The target is molybdenum cofactor guanylyltransferase from Alphaproteobacteria.

Target sequence: MRIAVVILAGGQGRRIGGNKPLRVLAGRTLLNRAVEQARQWSGLVFVAVRDRPQAAGTESFSILDEPGIEGPLAGLAAALREAKALGCDGLLTIPADMPFLPTDLPGRLASAVSGHQAAIAASGGHLHPVCGLWPTSALQYVPGYLSTGNRSLRGFAEAVGYVVVEWPADPADPFFNINAAEDLAAAEQRLR

Starting binder sequence: NKKKEEALEFFKNASEYQFEKLLSELIESGDGSPEAFKEFLRKFLLFVKMLLEDPIIKKNVFGV

Modelled complex:
């Protein structure tokens, strides 16, 4: 299975300034950490943004969110289009705010799918729709799904058909995300 | 072999698509400056560099 990876850099958490992917963890930005991890999985790595990124130091390809769509589905739709045009079979989505994603993420997701299903990661009984492997054929479901008035990634996964892949959350949750200063401090301690 | 030929065909097709996309963006910008051309080349070479590090291409083309 040939995959591309998209980093969904649009904010989901509370916003103060809208610059969470540029927050620094142990000397590198969250965005750069996510790009470096994604490059271990594919040579085709994209960063989805609403506007052109102001951080010129990012060594990755930006794509603009699909116009007329709000939320993370906009980045997913744009990246599915690019992945399909590049000849990929699948697209892995990851957020920028999860610095400890498991190294086997795409491998386990790919092993779990059959046919044209998506695979969505989970841990500790919580589904993480922003961490999914999507068939590039999922692009065909976007117009119909949007016509229902829905925009969530969870709902889109339901429209495509999906399976869940669980990781252990103990002793440490690999899908831990950074939303506030205390989360950043906790992440710094985990890297020690 | 067949896996190497498939990886090379993918490399060719992805590189051609990206080159044409970046060139079209440059033409549509209307910016004919040398700086705009240098930025186009930088983006394309970065794409090729990243694609050469792709695990499937490394395994099936370079044997690593």
């Amino acid at each position: 299975m040939r995959i591309a990876v998209v980093i969904l850099a649009g904010g989901q958490g509370r916003r103060i300034g809208g610059n969470k992917p540029l927050r620094v963890l142990a000397g590198r930005t969250l965005l750069n950490r996510a790009v470096e991890q994604a490059r271990q999985w594919s040579g085709l790595v994209f960063v989805a943004v609403r506007d052109r990124p102001q951080a010129a130091g990012t060594e990755s390809f930006s794509i603009l969110d699909e116009p007329g769509i709000e939320g993370p589905l906009a980045g997913l739709a744009a990246a599915l289009r690019e992945a399909k045009a590049l000849g990929c079979d699948g697209l892995l989505t990851i957020p920028a705010d999860m610095p400890f994603l498991p190294t086997d993420l795409p491998g386990r997701l790919a092993s779990a799918v059959s046919g044209h299903q998506a695979a969505i990661a989970a841990s500790g009984g919580h589904l993480h729709p922003v961490c999914g492997l999507w068939p590039t054929s999922a692009l065909q479901y976007v117009p119909g799904y949007l016509s229902t008035g829905n925009r969530s990634l969870r709902g889109f996964a339901e429209a495509v058909g999906y399976v869940v892949v669980e990781w252990p959350a103990d002793p440490a949750d690999p899908f831990f995300n950074i939303n506030a200063a205390e989360d950043l401090a906790a992440a710094e301690q985990r890297l020690r | 072999n067949k896996k190497k030929e498939e990886a090379l065909e993918f490399f060719k097709n992805a590189s051609e698509y990206q080159f044409e996309k970046l060139l079209s963006e440059l033409i549509e910008s209307g910016d004919g400056s040398p700086e705009a051309f240098k930025e186009f080349l930088r983006k394309f070479l970065l794409f090729v560099k990243m694609l050469l590090e792709d695990p499937i291409i490394k395994k099936n083309v370079f044997g690593v």

All structures here are modeled, so every effect on binding is a prediction rather than a measurement.

## Round 1: position 21

The change p.Lys21Glu reverses the charge of a lysine in binder helix 1 that lies against target Glu82 and forms a salt bridge with it. The calculation strongly disfavors it, and the starting design remains the incumbent. The variant cannot be placed reliably on the target, probably because an attractive ion pair gives way to two repelling carboxylates.

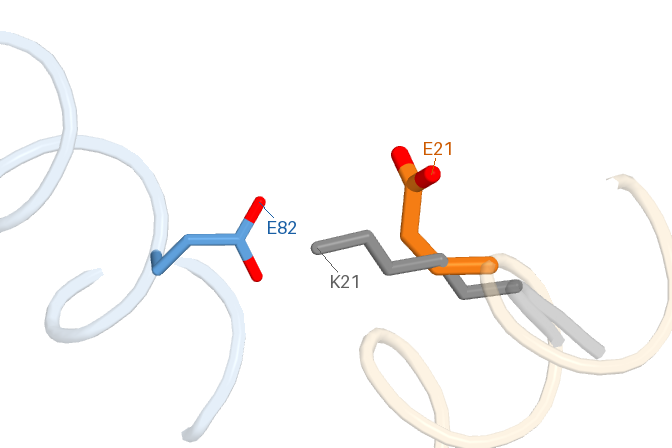
The p.Lys21Glu variant is overlaid on the earlier pose near target Glu82, with the old side chain gray, the new one orange and the target residue blue. These views use one predicted model apiece and draw its polar contacts as dashes; a bond that most other predictions lack is treated as absent in the text.

## Round 2: position 55

In binder helix 3, p.Pro55Leu replaces a proline that rests against target Trp41 and Ser42. The change is computed to be unfavorable and is dropped. Leu55 finds no lasting partner and the binder shifts, gaining a hydrogen bond from its Gln18 to target Glu82 but losing contacts such as that between its Phe47 and target Leu44. The compact proline ring may fit this surface better than a longer, branched side chain.

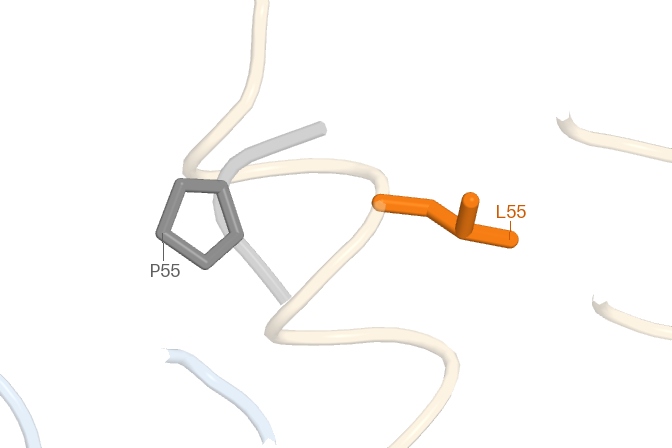
The p.Pro55Leu site is shown with the old binder superimposed on the new pose.

## Round 3: positions 10, 17 and 18

The combination p.Phe10Asp/p.Tyr17His/p.Gln18Trp alters helix 1. Binder Phe10 contacts target Arg2, Leu44 and Gly87; Tyr17 hydrogen-bonds to target Glu82 and lies along Glu82, Ala85 and Leu86; Gln18 only grazes target Phe61 and Leu86. The set is strongly disfavored by the calculation and is discarded. No dependable binding geometry emerges. Putting a charge beside target Leu44 and shrinking the ring at binder position 17 could both erode nonpolar packing, but their effects are not separated from that of the tryptophan.

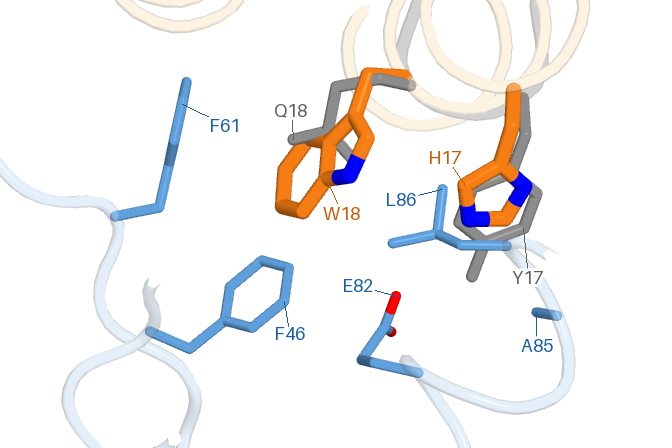
The changes p.Tyr17His/p.Gln18Trp appear with target Phe46, Phe61, Glu82, Ala85 and Leu86.

## Round 4: position 50

The change p.Met50Asn shortens a helix 2 side chain that leans on target Arg39. It is computed to be favorable, and the variant becomes the incumbent. Asn50 makes only marginal contact with target Arg39, Gly43 and Glu59. A small amide may suit these charged surroundings better than methionine, although the contacts alone do not explain the gain.

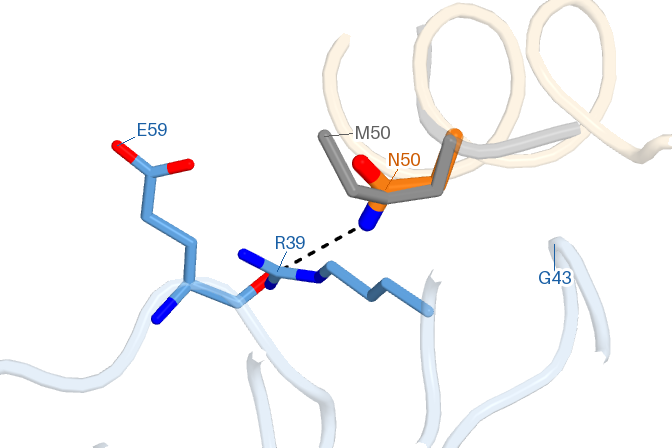
The p.Met50Asn site is shown with target Arg39, Gly43 and Glu59.

## Round 5: position 51

Binder Leu51, in helix 2, sits against target Leu44 and is replaced in p.Leu51Pro. The calculation disfavors this by a wide margin, so leucine stays. The model gives no trustworthy placement for the variant. Proline lacks the backbone amide hydrogen used in helical bonding, so it likely distorts the helix while also removing a hydrophobic contact.

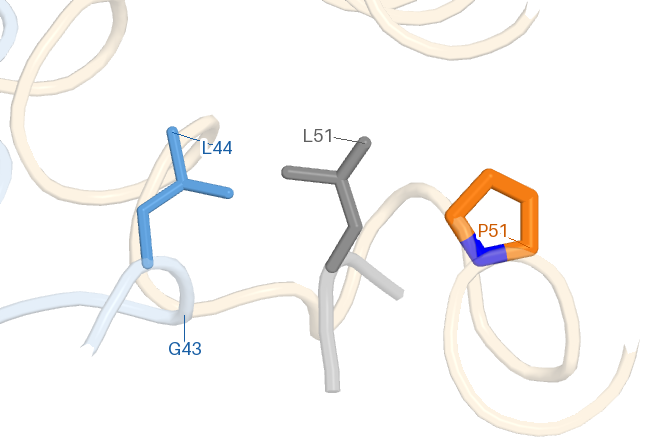
The p.Leu51Pro variant is overlaid on the earlier pose beside target Gly43 and Leu44.

## Round 6: positions 21, 47 and 56

The set p.Lys21Asn/p.Phe47Tyr/p.Ile56Tyr spans all three helices. In the incumbent, Lys21 pairs with target Glu82, Phe47 meets target Leu44 and Leu86, and Ile56 lies against target Arg2. The result is computed to be highly unfavorable and is not kept. Asn21 and Tyr47 now contact target Phe61, while Tyr56 stays on Arg2. A new salt bridge between binder Arg42 and target Glu59 apparently fails to offset the lost Glu82 pairing and leucine contacts, though no single change can be blamed.

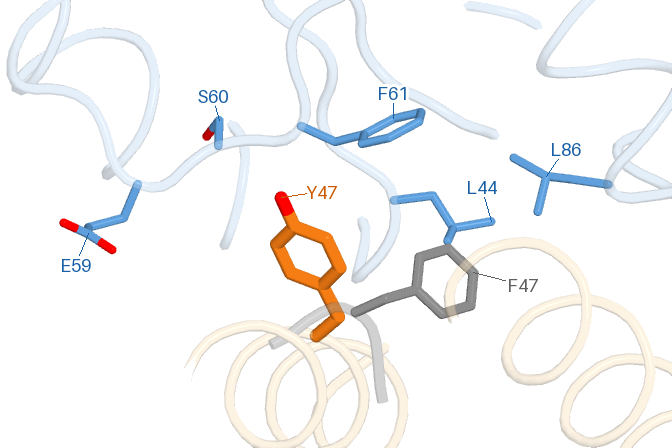
The change p.Phe47Tyr appears among target Leu44, Glu59, Ser60, Phe61 and Leu86.

## Round 7: position 14

The change p.Ala14Phe enlarges a helix 1 residue that just brushes target Leu86. It is strongly disfavored by the calculation, and the incumbent stands. With no reliable complex to inspect, the likeliest inference is that the ring is too large for the space beside the target.

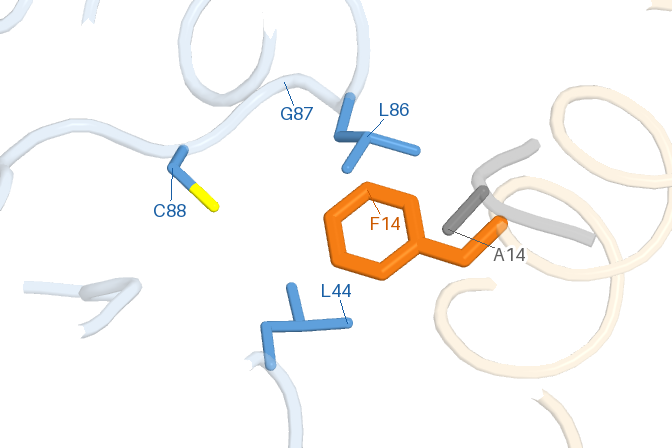
The p.Ala14Phe site is shown with target Leu44, Leu86, Gly87 and Cys88.

## Round 8: positions 17, 21 and 54

In p.Tyr17Leu/p.Lys21His/p.Asp54Ile, the first two changes replace the binder's polar partners for target Glu82, including the tyrosine that also covers Ala85 and Leu86. The third replaces a loop aspartate that forms a salt bridge with target Arg2 and a hydrogen bond to the Gly43 backbone. Together they are computed to be very unfavorable, and none is retained. The variant has no well-defined placement, plausibly because polar anchors are removed from two separate parts of the interface at once.

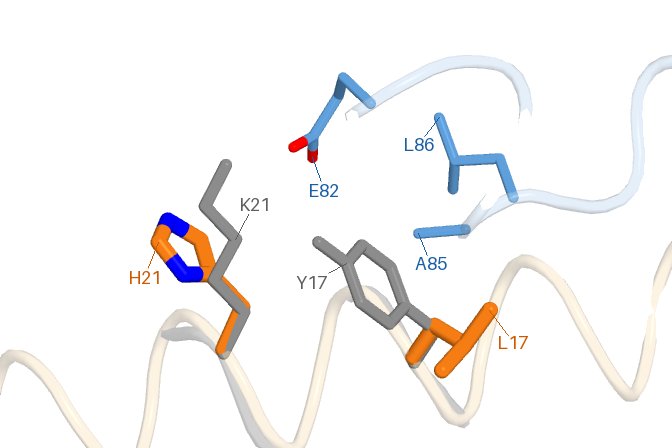
The changes p.Tyr17Leu/p.Lys21His are overlaid on the earlier pose near target Glu82, Ala85 and Leu86.

## Round 9: position 14

The change p.Ala14Val adds two methyl groups to the alanine at the edge of target Leu86. The calculation disfavors it, and alanine is kept. Val14 does reach Leu86, but binder Phe47 loses that same leucine and binder Phe10 loses target Gly87. Taken with the larger penalty for phenylalanine, this suggests that bulk here displaces neighboring contacts.

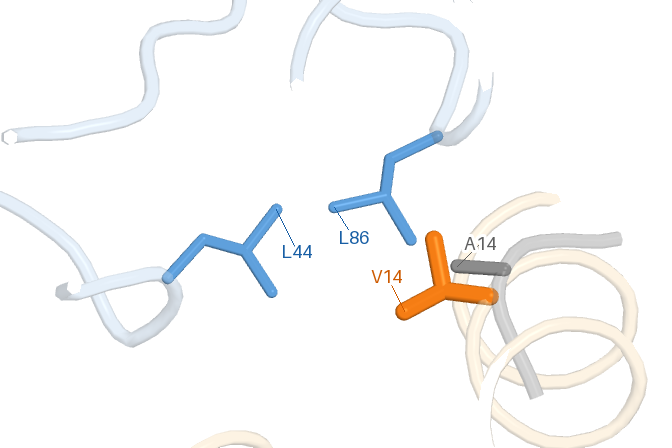
The p.Ala14Val site is shown beside target Leu44 and Leu86.

## Round 10: positions 7, 43 and 56

The set p.Ala7Ser/p.Lys43Arg/p.Ile56Gln alters one residue in each helix. Binder Ala7 and Lys43 make only glancing contact with target Arg2 and Phe61, respectively, while Ile56 rests on Arg2. The combination is favored by the calculation, and all three changes join Asn50 in the incumbent.

Ser7 hydrogen-bonds to target Arg2 and Gln56 to the backbone of target Met1, whereas Arg43 has no consistent partner. Target Arg39 gains a hydrogen bond from binder Asn50 and a salt bridge with binder Glu53, although the binder's like-charged Lys49 also comes close. Better polar pairing around the two target arginines may account for the gain, which cannot be assigned to one change.

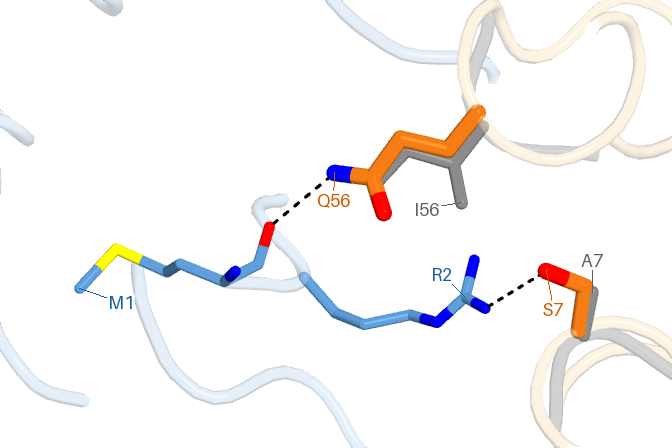
The changes p.Ala7Ser/p.Ile56Gln appear with target Met1 and Arg2.

## Round 11: positions 7, 54 and 55

The set p.Ser7Gln/p.Asp54Ser/p.Pro55Ser replaces the serine bonded to target Arg2, the aspartate bonded to the target Gly43 backbone, and the proline on target Trp41 and Ser42. It is computed to be strongly unfavorable and is set aside. Gln7 and Ser54 only skim the former partners, and Ser55 has no persistent contact. The binder moves, bringing its Gln18 and Leu22 onto target Phe61 while its Phe10 and Phe47 lose some packing. Release of the loop and the start of helix 3 is a plausible contributor.

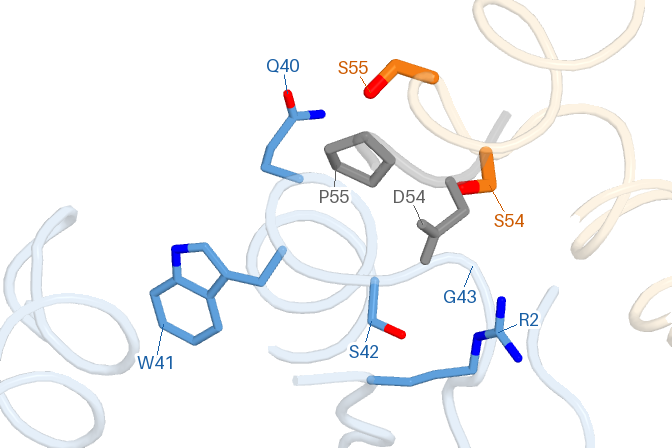
The changes p.Asp54Ser/p.Pro55Ser appear with target Arg2, Gln40, Trp41, Ser42 and Gly43.

## Round 12: position 18

In helix 1, p.Gln18Met replaces a glutamine that lightly touches target Glu82 and Leu86. The calculation favors the change, and it is carried forward. Met18 settles against target Phe61, as do binder Leu22 and Arg43, and Arg43 also hydrogen-bonds to the backbone of target Ser62. The flexible, nonpolar methionine seems to complete a cluster around the aromatic ring. This apparently outweighs the loss of binder Ser7's bond to target Arg2 and of binder Phe10's contacts with target Gly87 and Cys88.

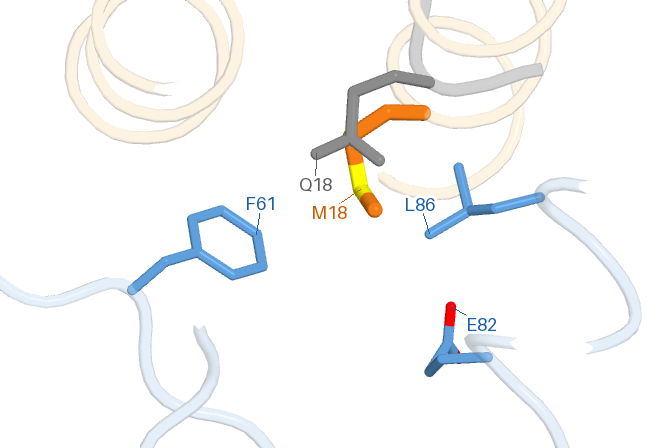
The p.Gln18Met site is shown with target Phe61, Glu82 and Leu86.

## Round 13: position 55

The change p.Pro55Leu recurs on the current incumbent, where the proline still abuts target Trp41 and Ser42. Here it is computed to be highly unfavorable, and proline remains. Leu55 again lacks a stable contact, and binder Gln56 loses its hydrogen bonds to target Met1 and Arg2. Binder Ile57 reaches target Ser42, but binder Lys58 brings a positive charge near Arg2. Proline may therefore help position the start of helix 3 as well as supplying contact.

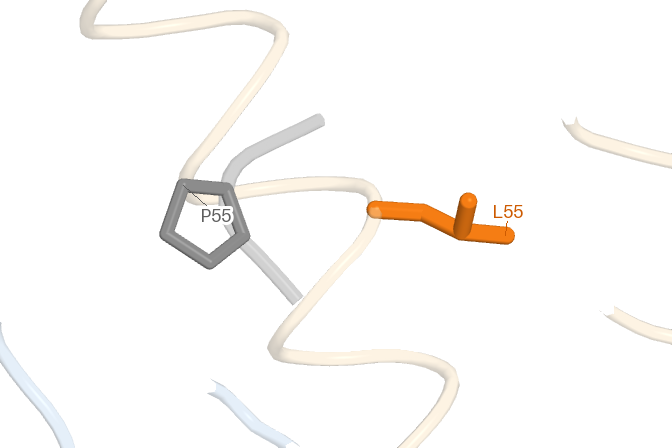
The old binder is superimposed on the new pose at the p.Pro55Leu site.

## Round 14: position 39

The change p.Glu39Met replaces a helix 2 glutamate with no sustained target contact. It is disfavored by the calculation and is not adopted. Met39 likewise has no steady partner, and binder Phe10 regains target Gly87, so the contacts do not explain the result. Losing a charge on the binder's own surface might play a part.

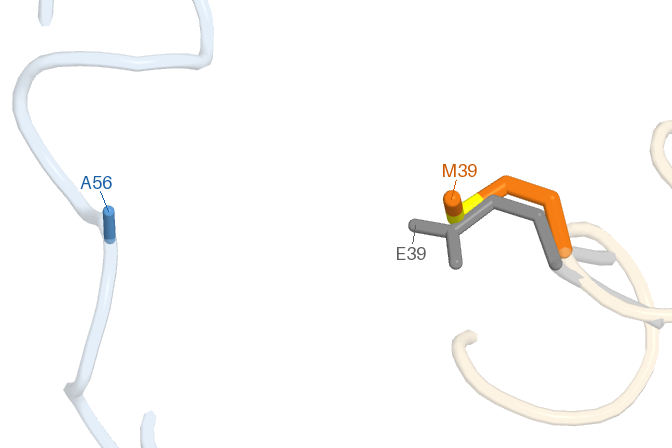
The p.Glu39Met site is shown with target Ala56.

## Round 15: position 56

The change p.Gln56Ile restores the starting residue in place of a glutamine that hydrogen-bonds to target Arg2 and the Met1 backbone. It is computed to be roughly neutral, and the incumbent keeps Gln56. Ile56 lies along Arg2, so nonpolar contact appears to serve about as well as the hydrogen bonds. This cautions against crediting glutamine with the gain in round 10.

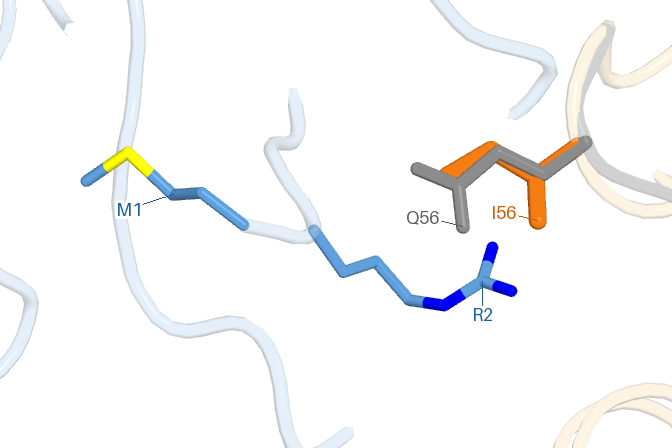
The p.Gln56Ile site is shown beside target Met1 and Arg2.

## Round 16: positions 10, 51 and 54

The set p.Phe10Tyr/p.Leu51Phe/p.Asp54Glu enlarges three binder side chains. Phe10 contacts target Arg2 and Leu44, Leu51 also meets Leu44, and Asp54 engages target Arg2 and Gly43. The calculation strongly disfavors the combination, leaving the incumbent unchanged. Phe51 retains target Leu44 but Tyr10 loses it, and Glu54 keeps the Gly43 hydrogen bond without the Arg2 salt bridge. Binder Pro55 also leaves target Trp41 and Ser42, and binder Gln56 loses its bond to target Met1. This region seems to have little room for larger residues, though the individual effects are unresolved.

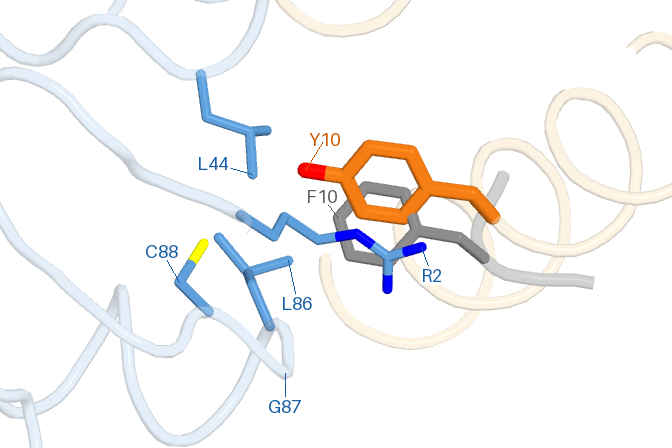
The change p.Phe10Tyr appears with target Arg2, Leu44, Leu86, Gly87 and Cys88.

## Final design and predicted preferences

The best design carries p.Ala7Ser/p.Gln18Met/p.Lys43Arg/p.Met50Asn/p.Ile56Gln. It is computed to be far more favorable than the start, and its interface is modeled with confidence.

Final binder sequence: NKKKEESLEFFKNASEYMFEKLLSELIESGDGSPEAFKEFLRRFLLFVKNLLEDPQIKKNVFGV

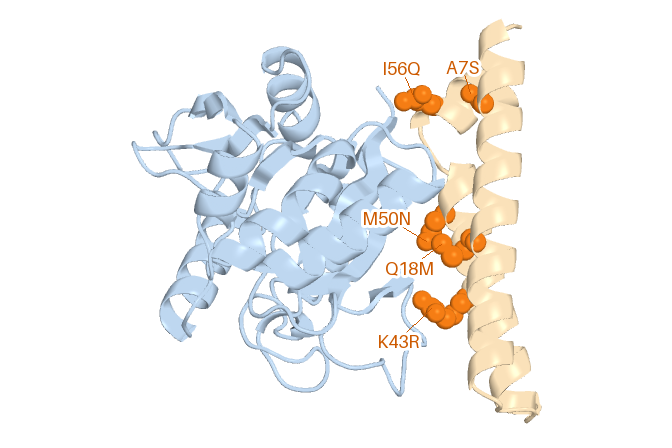
The whole final complex is shown with the target pale blue, the binder pale orange and the side chains that differ from the start as orange spheres.

The predictions favor a binder that covers target Leu44, Phe61 and Leu86 with closely fitted nonpolar side chains. Binder Phe10, Phe47 and Leu51 meet Leu44; binder Met18, Leu22, Leu46 and Phe47 surround Phe61, joined by Arg43; and binder Tyr17 and Phe47 cover Leu86.

Around this core, they favor complementary polar groups: a positive residue at binder position 21 and a hydrogen-bonding aromatic at 17 for target Glu82, and a short acid at 54 for target Arg2 and Gly43. The evidence for positions 10, 17, 47 and 54 comes only from contacts and combined changes. Single changes support lysine at 21, alanine at 14, methionine at 18, asparagine at 50 and proline at 55, while position 56 accepts glutamine or isoleucine.

The predictions argue against an acid facing target Glu82, added bulk at binder position 14, proline at 51, leucine at 55 and methionine in place of binder Glu39. A new contact is not enough to improve predicted binding, and it is best judged alongside the existing contacts it displaces.